# Mutating a minibinder against a Glycomyces DUF222 protein

Target, a DUF222 domain-containing protein from Glycomyces (possibly one domain of it): MKPEELHRRHLAALITGDAAETERVRRWFKPLDHATAAMYLRAAVAASLEYRFGPGAGLGAGPIDYDELAAFTAEIRRSSDTAEPPPDHLAIESVVRALYGEPHLLEPLAEHQRAATHHVLLRKQIEARPWLGANPGHLIDRAKTTMTAWVLG

Starting minibinder, 63 residues: DELYDLGAEAVKLLQELGYSDRPALIVIFAVDAGEEDEEIRKIVIEALKVLIKILKEEKARRQ

Computed backbone of the complex, before any changes:
Amino acid sequence: MKPEELHRRHLAALITGDAAETERVRRWFKPLDHATAAMYLRAAVAASLEYRFGPGAGLGAGPIDYDELAAFTAEIRRSSDTAEPPPDHLAIESVVRALYGEPHLLEPLAEHQRAATHHVLLRKQIEARPWLGANPGHLIDRAKTTMTAWVLG
Amino acid sequence: DELYDLGAEAVKLLQELGYSDRPALIVIFAVDAGEEDEEIRKIVIEALKVLIKILKEEKARRQ
């Protein structure tokens, strides 16, 4: 399977919440594919956040409005009040701010914390905008465009 | 698979040294191109060996 097809399948499974398909696709991963999948996930999160906070996520779009960020994190707290374990709300704030001009905020987060936080953000964006889950190809295409923009700078 | 192993090592070193996502994405794209073309594969393998050497030297200098 070509790397692009592999990672499109993987991200589609993440977007639709299909744990069995996620596991099936991950059986095909070579060592580099874990880093590639993390980049696809981060780009999908960035693209989805642009519907809330505007364009330029991950391109140093310069500081997010802290009142809007506070409103966003409050929404996540309310929608996660029965979650087990509860989300790491400080990590959520750090990841969003890092995407919007403060990349150094990722440095204290371990890789597993980053991954878990990006997954929570993705799930919350799909919950807020169910049409993203109904057509996963749309967000995948946006994520690919986002990664290209990150490379081209 | 040498191409993928070298790519994984290069990305790990870039992340450990605190580089942005951009050079890691460039490595990922280069590895993908090397999967499609045998001549590109040879070039990317040699480039990754050089990059890894440079990154290891940089890591040592920061000590």

The target's site is mostly helical. It includes P3, a stretch from K30 to R42, and the hydrophobic M147, W150 and V151. The binder meets it with helices 1 and 2.

All structures and binding effects here are computed, not measured. Each mutant is compared with the baseline, the best design so far, which stays in place unless a replacement is noted.

## R22→F

Does R22→F strengthen or weaken the complex?

Result: It greatly weakens it, by prediction. Binder R22 rests against target W150 and V151 and hydrogen-bonds to the V151 backbone. Phenylalanine has neither that donor nor the charge, which may be why the mutant finds no reliable pose.

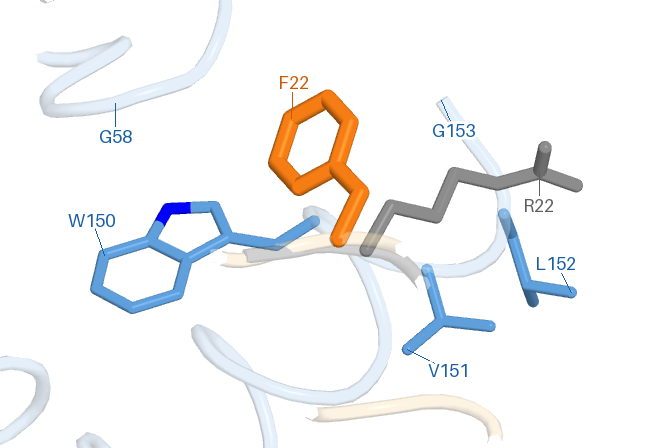
R22→F near target W150 and V151, with the old side chain gray, the new one orange and target residues blue. In every panel, a dashed line is a polar contact in that particular model; the text goes by what most predictions agree on, which may be fewer bonds.

## I28→H

What is the expected binding outcome of I28→H?

Result: Probably much diminished binding. Binder I28 sits against target T36, and with histidine the placement becomes uncertain. A flat, polar ring seems a poor substitute for a branched hydrocarbon here.

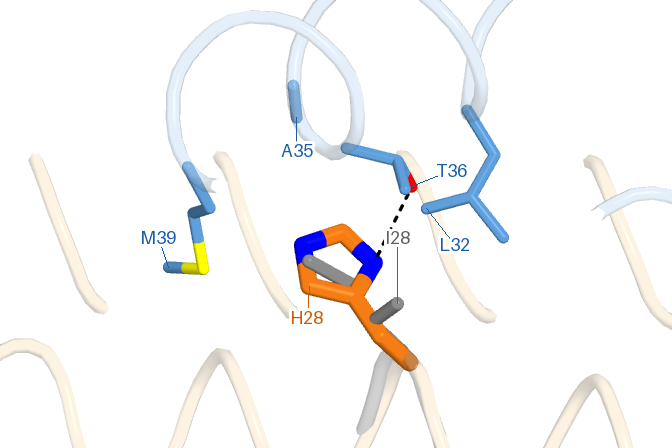
I28→H near target L32, A35, T36 and M39.

## L25→M

What happens to binding with L25→M?

Result: Predicted binding gets weaker. Binder L25 nestles among target M39, M147, W150 and V151. Methionine loses M147, suggesting that leucine's branched shape fills the patch better. Elsewhere, binder Y4 reaches target P3, while binder D1 loses its salt bridge to target K30.

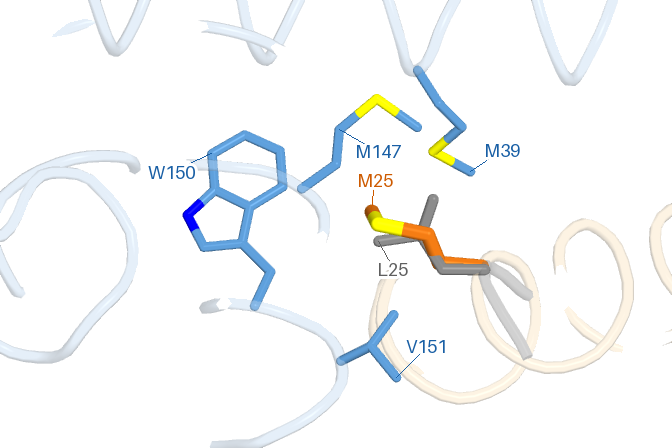
L25→M among target M39, M147, W150 and V151.

## A33→P

If A33→P were made, would binding suffer?

Result: No, it is predicted to improve, and this becomes the baseline. Neither residue holds a steady contact with the target. However, binder Y4 now lies against target P3 and D33 and hydrogen-bonds to D33, while the bridge from binder D1 is lost. Proline may act indirectly, by constraining the backbone of helix 2.

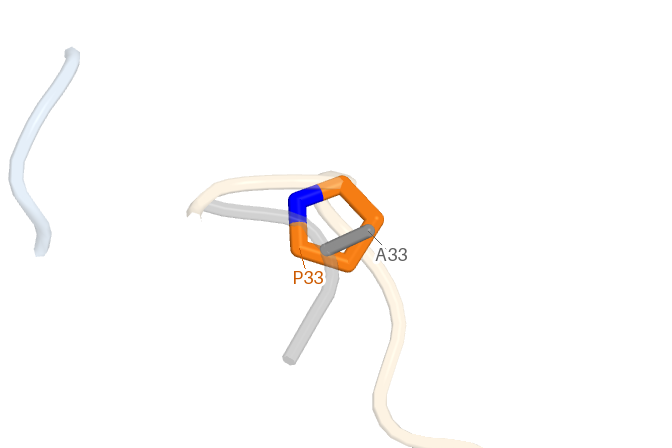
A33→P, with no target residue near enough to draw.

## D21→E

Does D21→E improve recognition of the target?

Result: No, modelled recognition worsens. Both acids touch target M39 and form a salt bridge with target R42, and glutamate also leans on R42. Binder I28 gains target A35 as binder I26 leaves target V151, so the longer side chain may nudge the helix out of position.

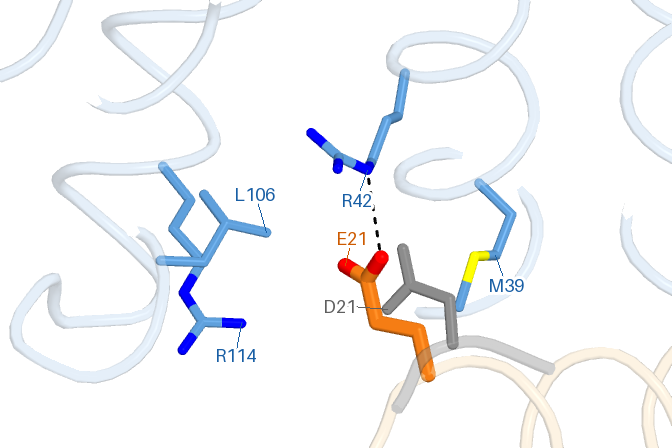
D21→E near target M39 and R42.

## L25→M with P33 present

Does L25→M gain or lose affinity on this baseline?

Result: It loses a great deal of predicted affinity. Methionine keeps target M39 and W150 but now misses both M147 and V151. A new contact between binder I28 and target A35 apparently cannot make up for the poorer fit.

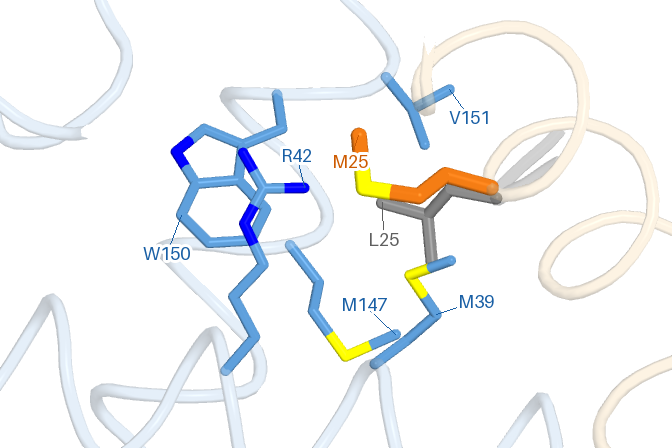
L25→M near target M39, R42, M147, W150 and V151.

## A24→K

Does A24→K strengthen or weaken the complex?

Result: It sharply weakens the modelled complex. Binder A24 only grazes target M39, yet lysine leaves no dependable pose. A long, charged side chain may not fit beside this hydrophobic surface.

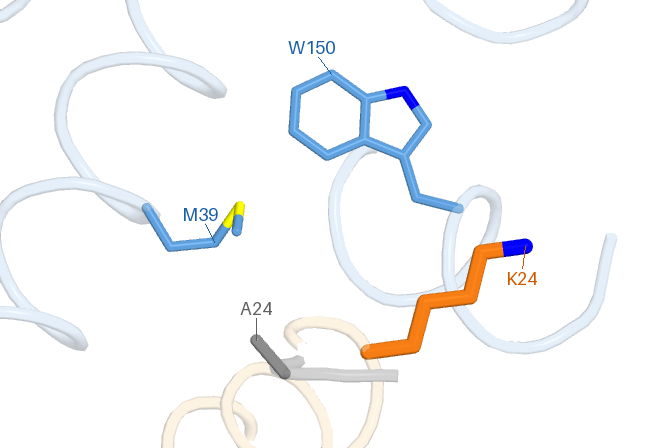
A24→K near target M39 and W150.

## L25→T

What is the expected binding outcome of L25→T?

Result: Probably far weaker binding, with no trustworthy pose. Threonine is shorter and more polar than leucine and presumably cannot span the patch of target M39, M147, W150 and V151.

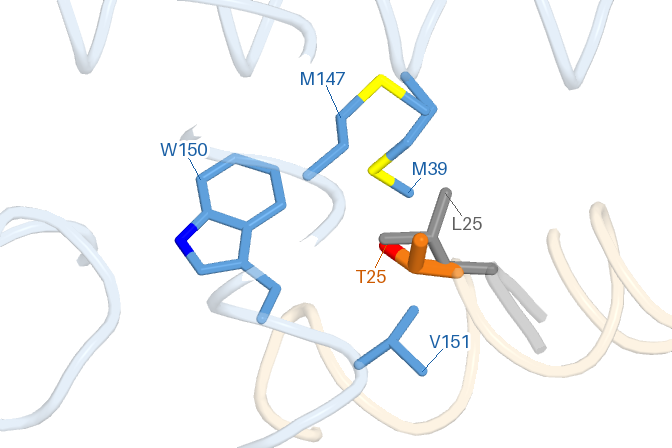
L25→T among target M39, M147, W150 and V151.

## Y4→I

What happens to binding with Y4→I?

Result: Computed binding gets weaker. Binder Y4 touches target P3, K30, L32 and D33, with a hydrogen bond to D33. Isoleucine keeps only K30 and offers no polar group in exchange, a likely cost. Other contacts shift too: binder V11 moves from target L32 to A35, I28 gains target M39, and R22 and I26 let go of the target's W150 backbone and V151, respectively.

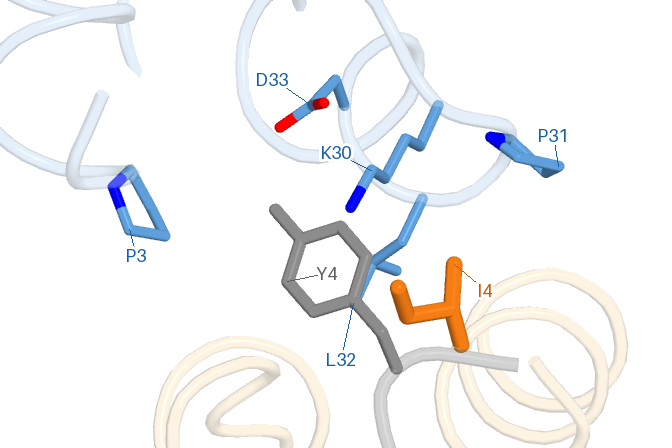
Y4→I near target P3, K30, L32 and D33.

## G34→R

If G34→R were made, would binding suffer?

Result: Yes, severely, according to the prediction. Neither residue makes a lasting target contact, though binder Y4 loses its packing on target D33 and binder I26 leaves target V151. The contacts do not explain so large a drop; glycine's backbone freedom may matter here.

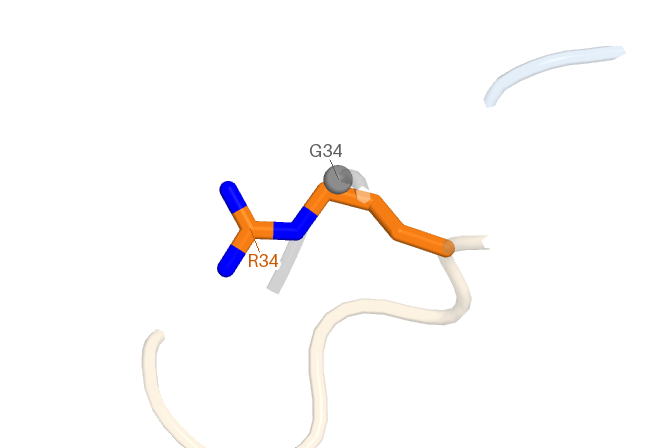
G34→R, with the old binder laid onto the new pose and no target residue close enough to draw.

## D32→A

Does D32→A improve recognition of the target?

Result: No, predicted recognition worsens. Binder D32 merely brushes target P3 and E4, and alanine brushes only P3. The larger change is at binder Y4, which loses target P3 and D33, including its hydrogen bond. The aspartate may help hold that part of the interface in place.

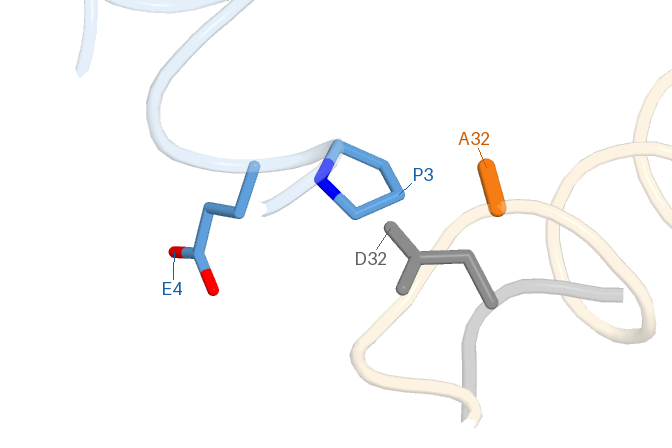
D32→A near target P3 and E4.

## R22→Q

Does R22→Q gain or lose affinity?

Result: It loses predicted affinity. Glutamine keeps arginine's hydrogen bonds to the backbone of target W150 and V151, so the contacts leave the loss unexplained. Arginine's length or positive charge may add something near the target's C-terminus.

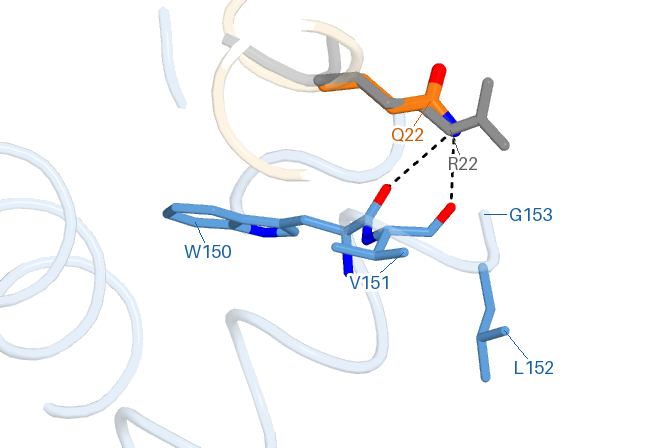
R22→Q near target W150, V151, L152 and G153.

## V11→I

Does V11→I strengthen or weaken the complex?

Result: It is predicted to weaken it greatly. Binder V11 rests on target L32, and with isoleucine no convincing pose emerges. The space may be too tight for even one more carbon.

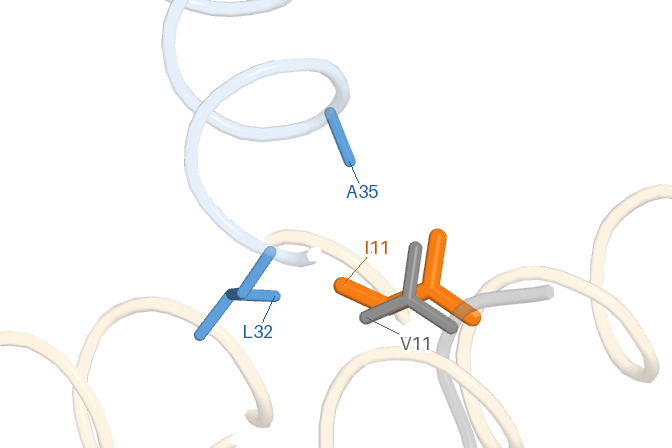
V11→I near target L32 and A35.

## G7→A

What is the expected binding outcome of G7→A?

Result: Probably diminished binding. Binder G7 hardly reaches target L32, whereas alanine presses against it. Meanwhile, binder R22 loses its hydrogen bond to the target's W150 backbone, and binder I26 loses target V151. The added methyl may tilt the binder at the expense of that far end.

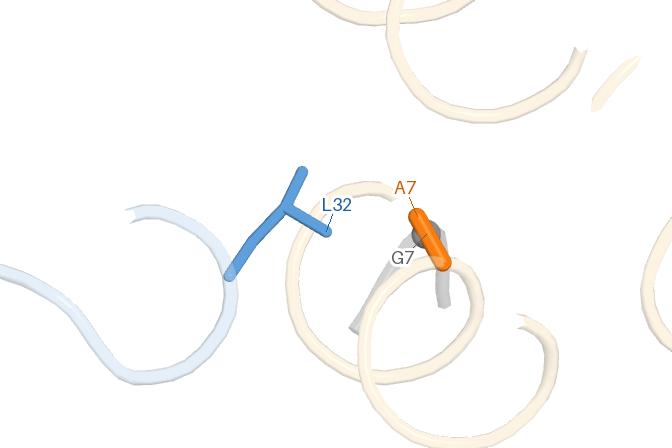
G7→A beside target L32.

## I26→M

What happens to binding with I26→M?

Result: Nothing really; predicted binding is roughly unchanged, and I26 stays. Isoleucine sits against target V151 and methionine only skims it, so this contact appears to contribute little.

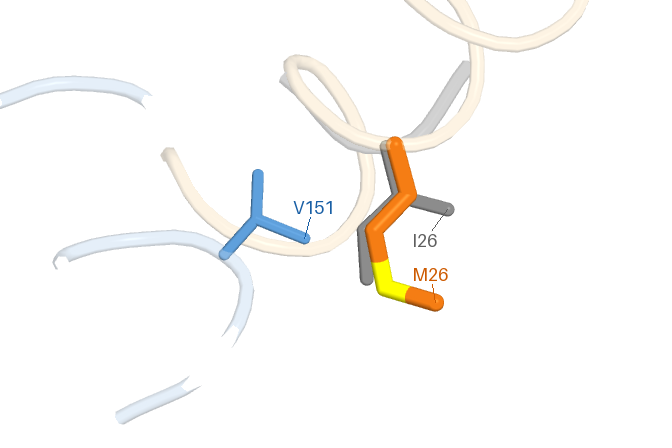
I26→M beside target V151.

## Y4→N

If Y4→N were made, would binding suffer?

Result: No, modelled binding improves, and this is the new baseline. Asparagine gives up target P3 and D33 but keeps K30 and L32 and hydrogen-bonds to the L32 backbone. A short amide seems well suited to that bond, which isoleucine cannot make.

Elsewhere, binder D1 regains its bridge to target K30, V11 reaches target A35 and I28 reaches target L32. Binder R22 and I26 lose the target's W150 backbone and V151, respectively, so those losses need not decide an outcome.

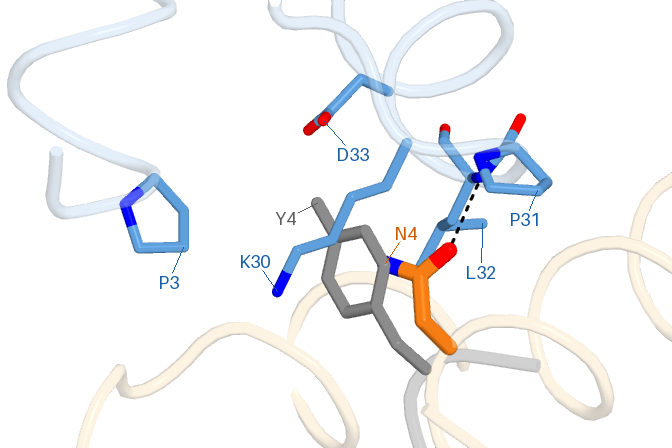
Y4→N near target P3, K30, L32 and D33.

## A24→K with N4 present

Does A24→K improve recognition on this baseline?

Result: No, predicted recognition is far worse. Alanine still makes only glancing contact with target M39, and lysine again leaves the pose unresolved. The repeat supports the idea that bulk or charge is unwelcome here.

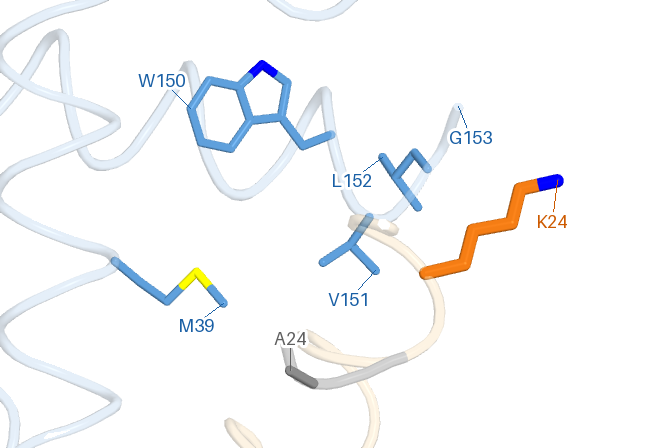
A24→K laid onto the earlier design's pose, near target M39, W150 and V151.

## D32→Y

Does D32→Y gain or lose affinity?

Result: It gains predicted affinity and becomes the baseline. By now binder D32 touches target P3 and hydrogen-bonds to target T36, but lies close to the like-charged target D33. Tyrosine covers target P3, L32 and T36 and hydrogen-bonds to both D33 and T36. Since alanine fared worse on an earlier baseline, the gain probably takes this packing and bonding as well as removal of the charge. It comes despite binder D1 losing its bridge and binder V11 leaving target L32.

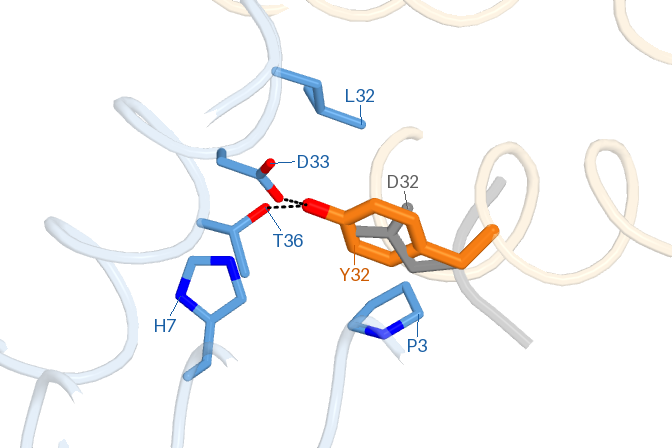
D32→Y near target P3, H7, L32, D33 and T36.

## N4→Y

Does N4→Y strengthen or weaken the complex?

Result: It greatly weakens the computed complex. The restored tyrosine touches only target K30, losing asparagine's packing and backbone hydrogen bond at target L32. It does not recover target P3 or D33, perhaps because binder Y32 has taken that space.

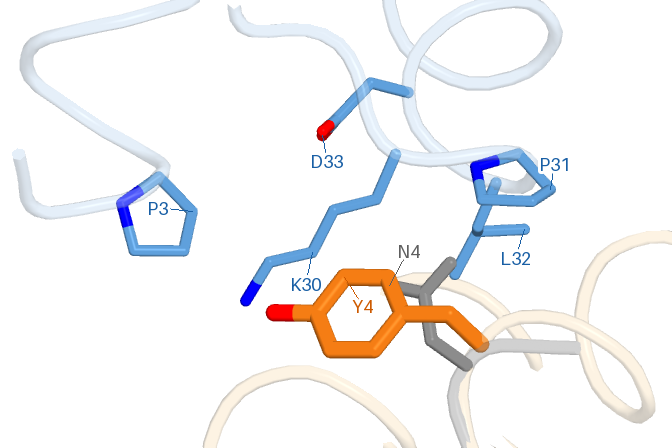
N4→Y near target P3, K30, L32 and D33.

## The resulting design

The best design carries A33→P, Y4→N and D32→Y. It is predicted to bind far better than the start, and its interface is modelled with confidence.

Final sequence: DELNDLGAEAVKLLQELGYSDRPALIVIFAVYPGEEDEEIRKIVIEALKVLIKILKEEKARRQ

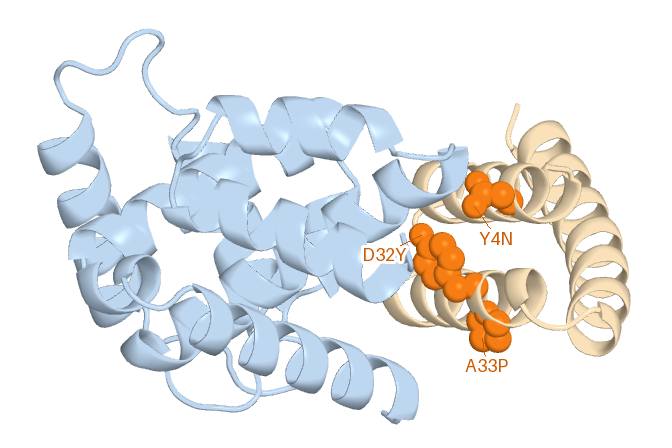
The whole final complex, with the target pale blue, the binder pale orange and side chains that differ from the start as orange spheres.

## What does this target want from a binder?

The predictions favor a close hydrophobic fit along helix 2. Binder position 25 prefers leucine against target M39, M147, W150 and V151, and position 28 prefers isoleucine against target L32 and T36. Binder A8, V11, F29 and V31 supply the surrounding packing, though of these only V11 is tested.

Polar contacts flank this core. On one side, the predictions favor binder D21 pairing with target R42, and binder R22 bonding to the target's V151 backbone. On the other, they favor a short amide at binder position 4 for the target's L32 backbone, and tyrosine at binder position 32 for target P3, L32, D33 and T36. Binder P33 appears to help without direct contact.

They argue against enlarging binder G7, V11 or D21, putting lysine at 24 or arginine at 34, and having tyrosines at both 4 and 32. They also disfavor the replacements tried for binder R22, L25 and I28, even glutamine at 22, which keeps the hydrogen bonds.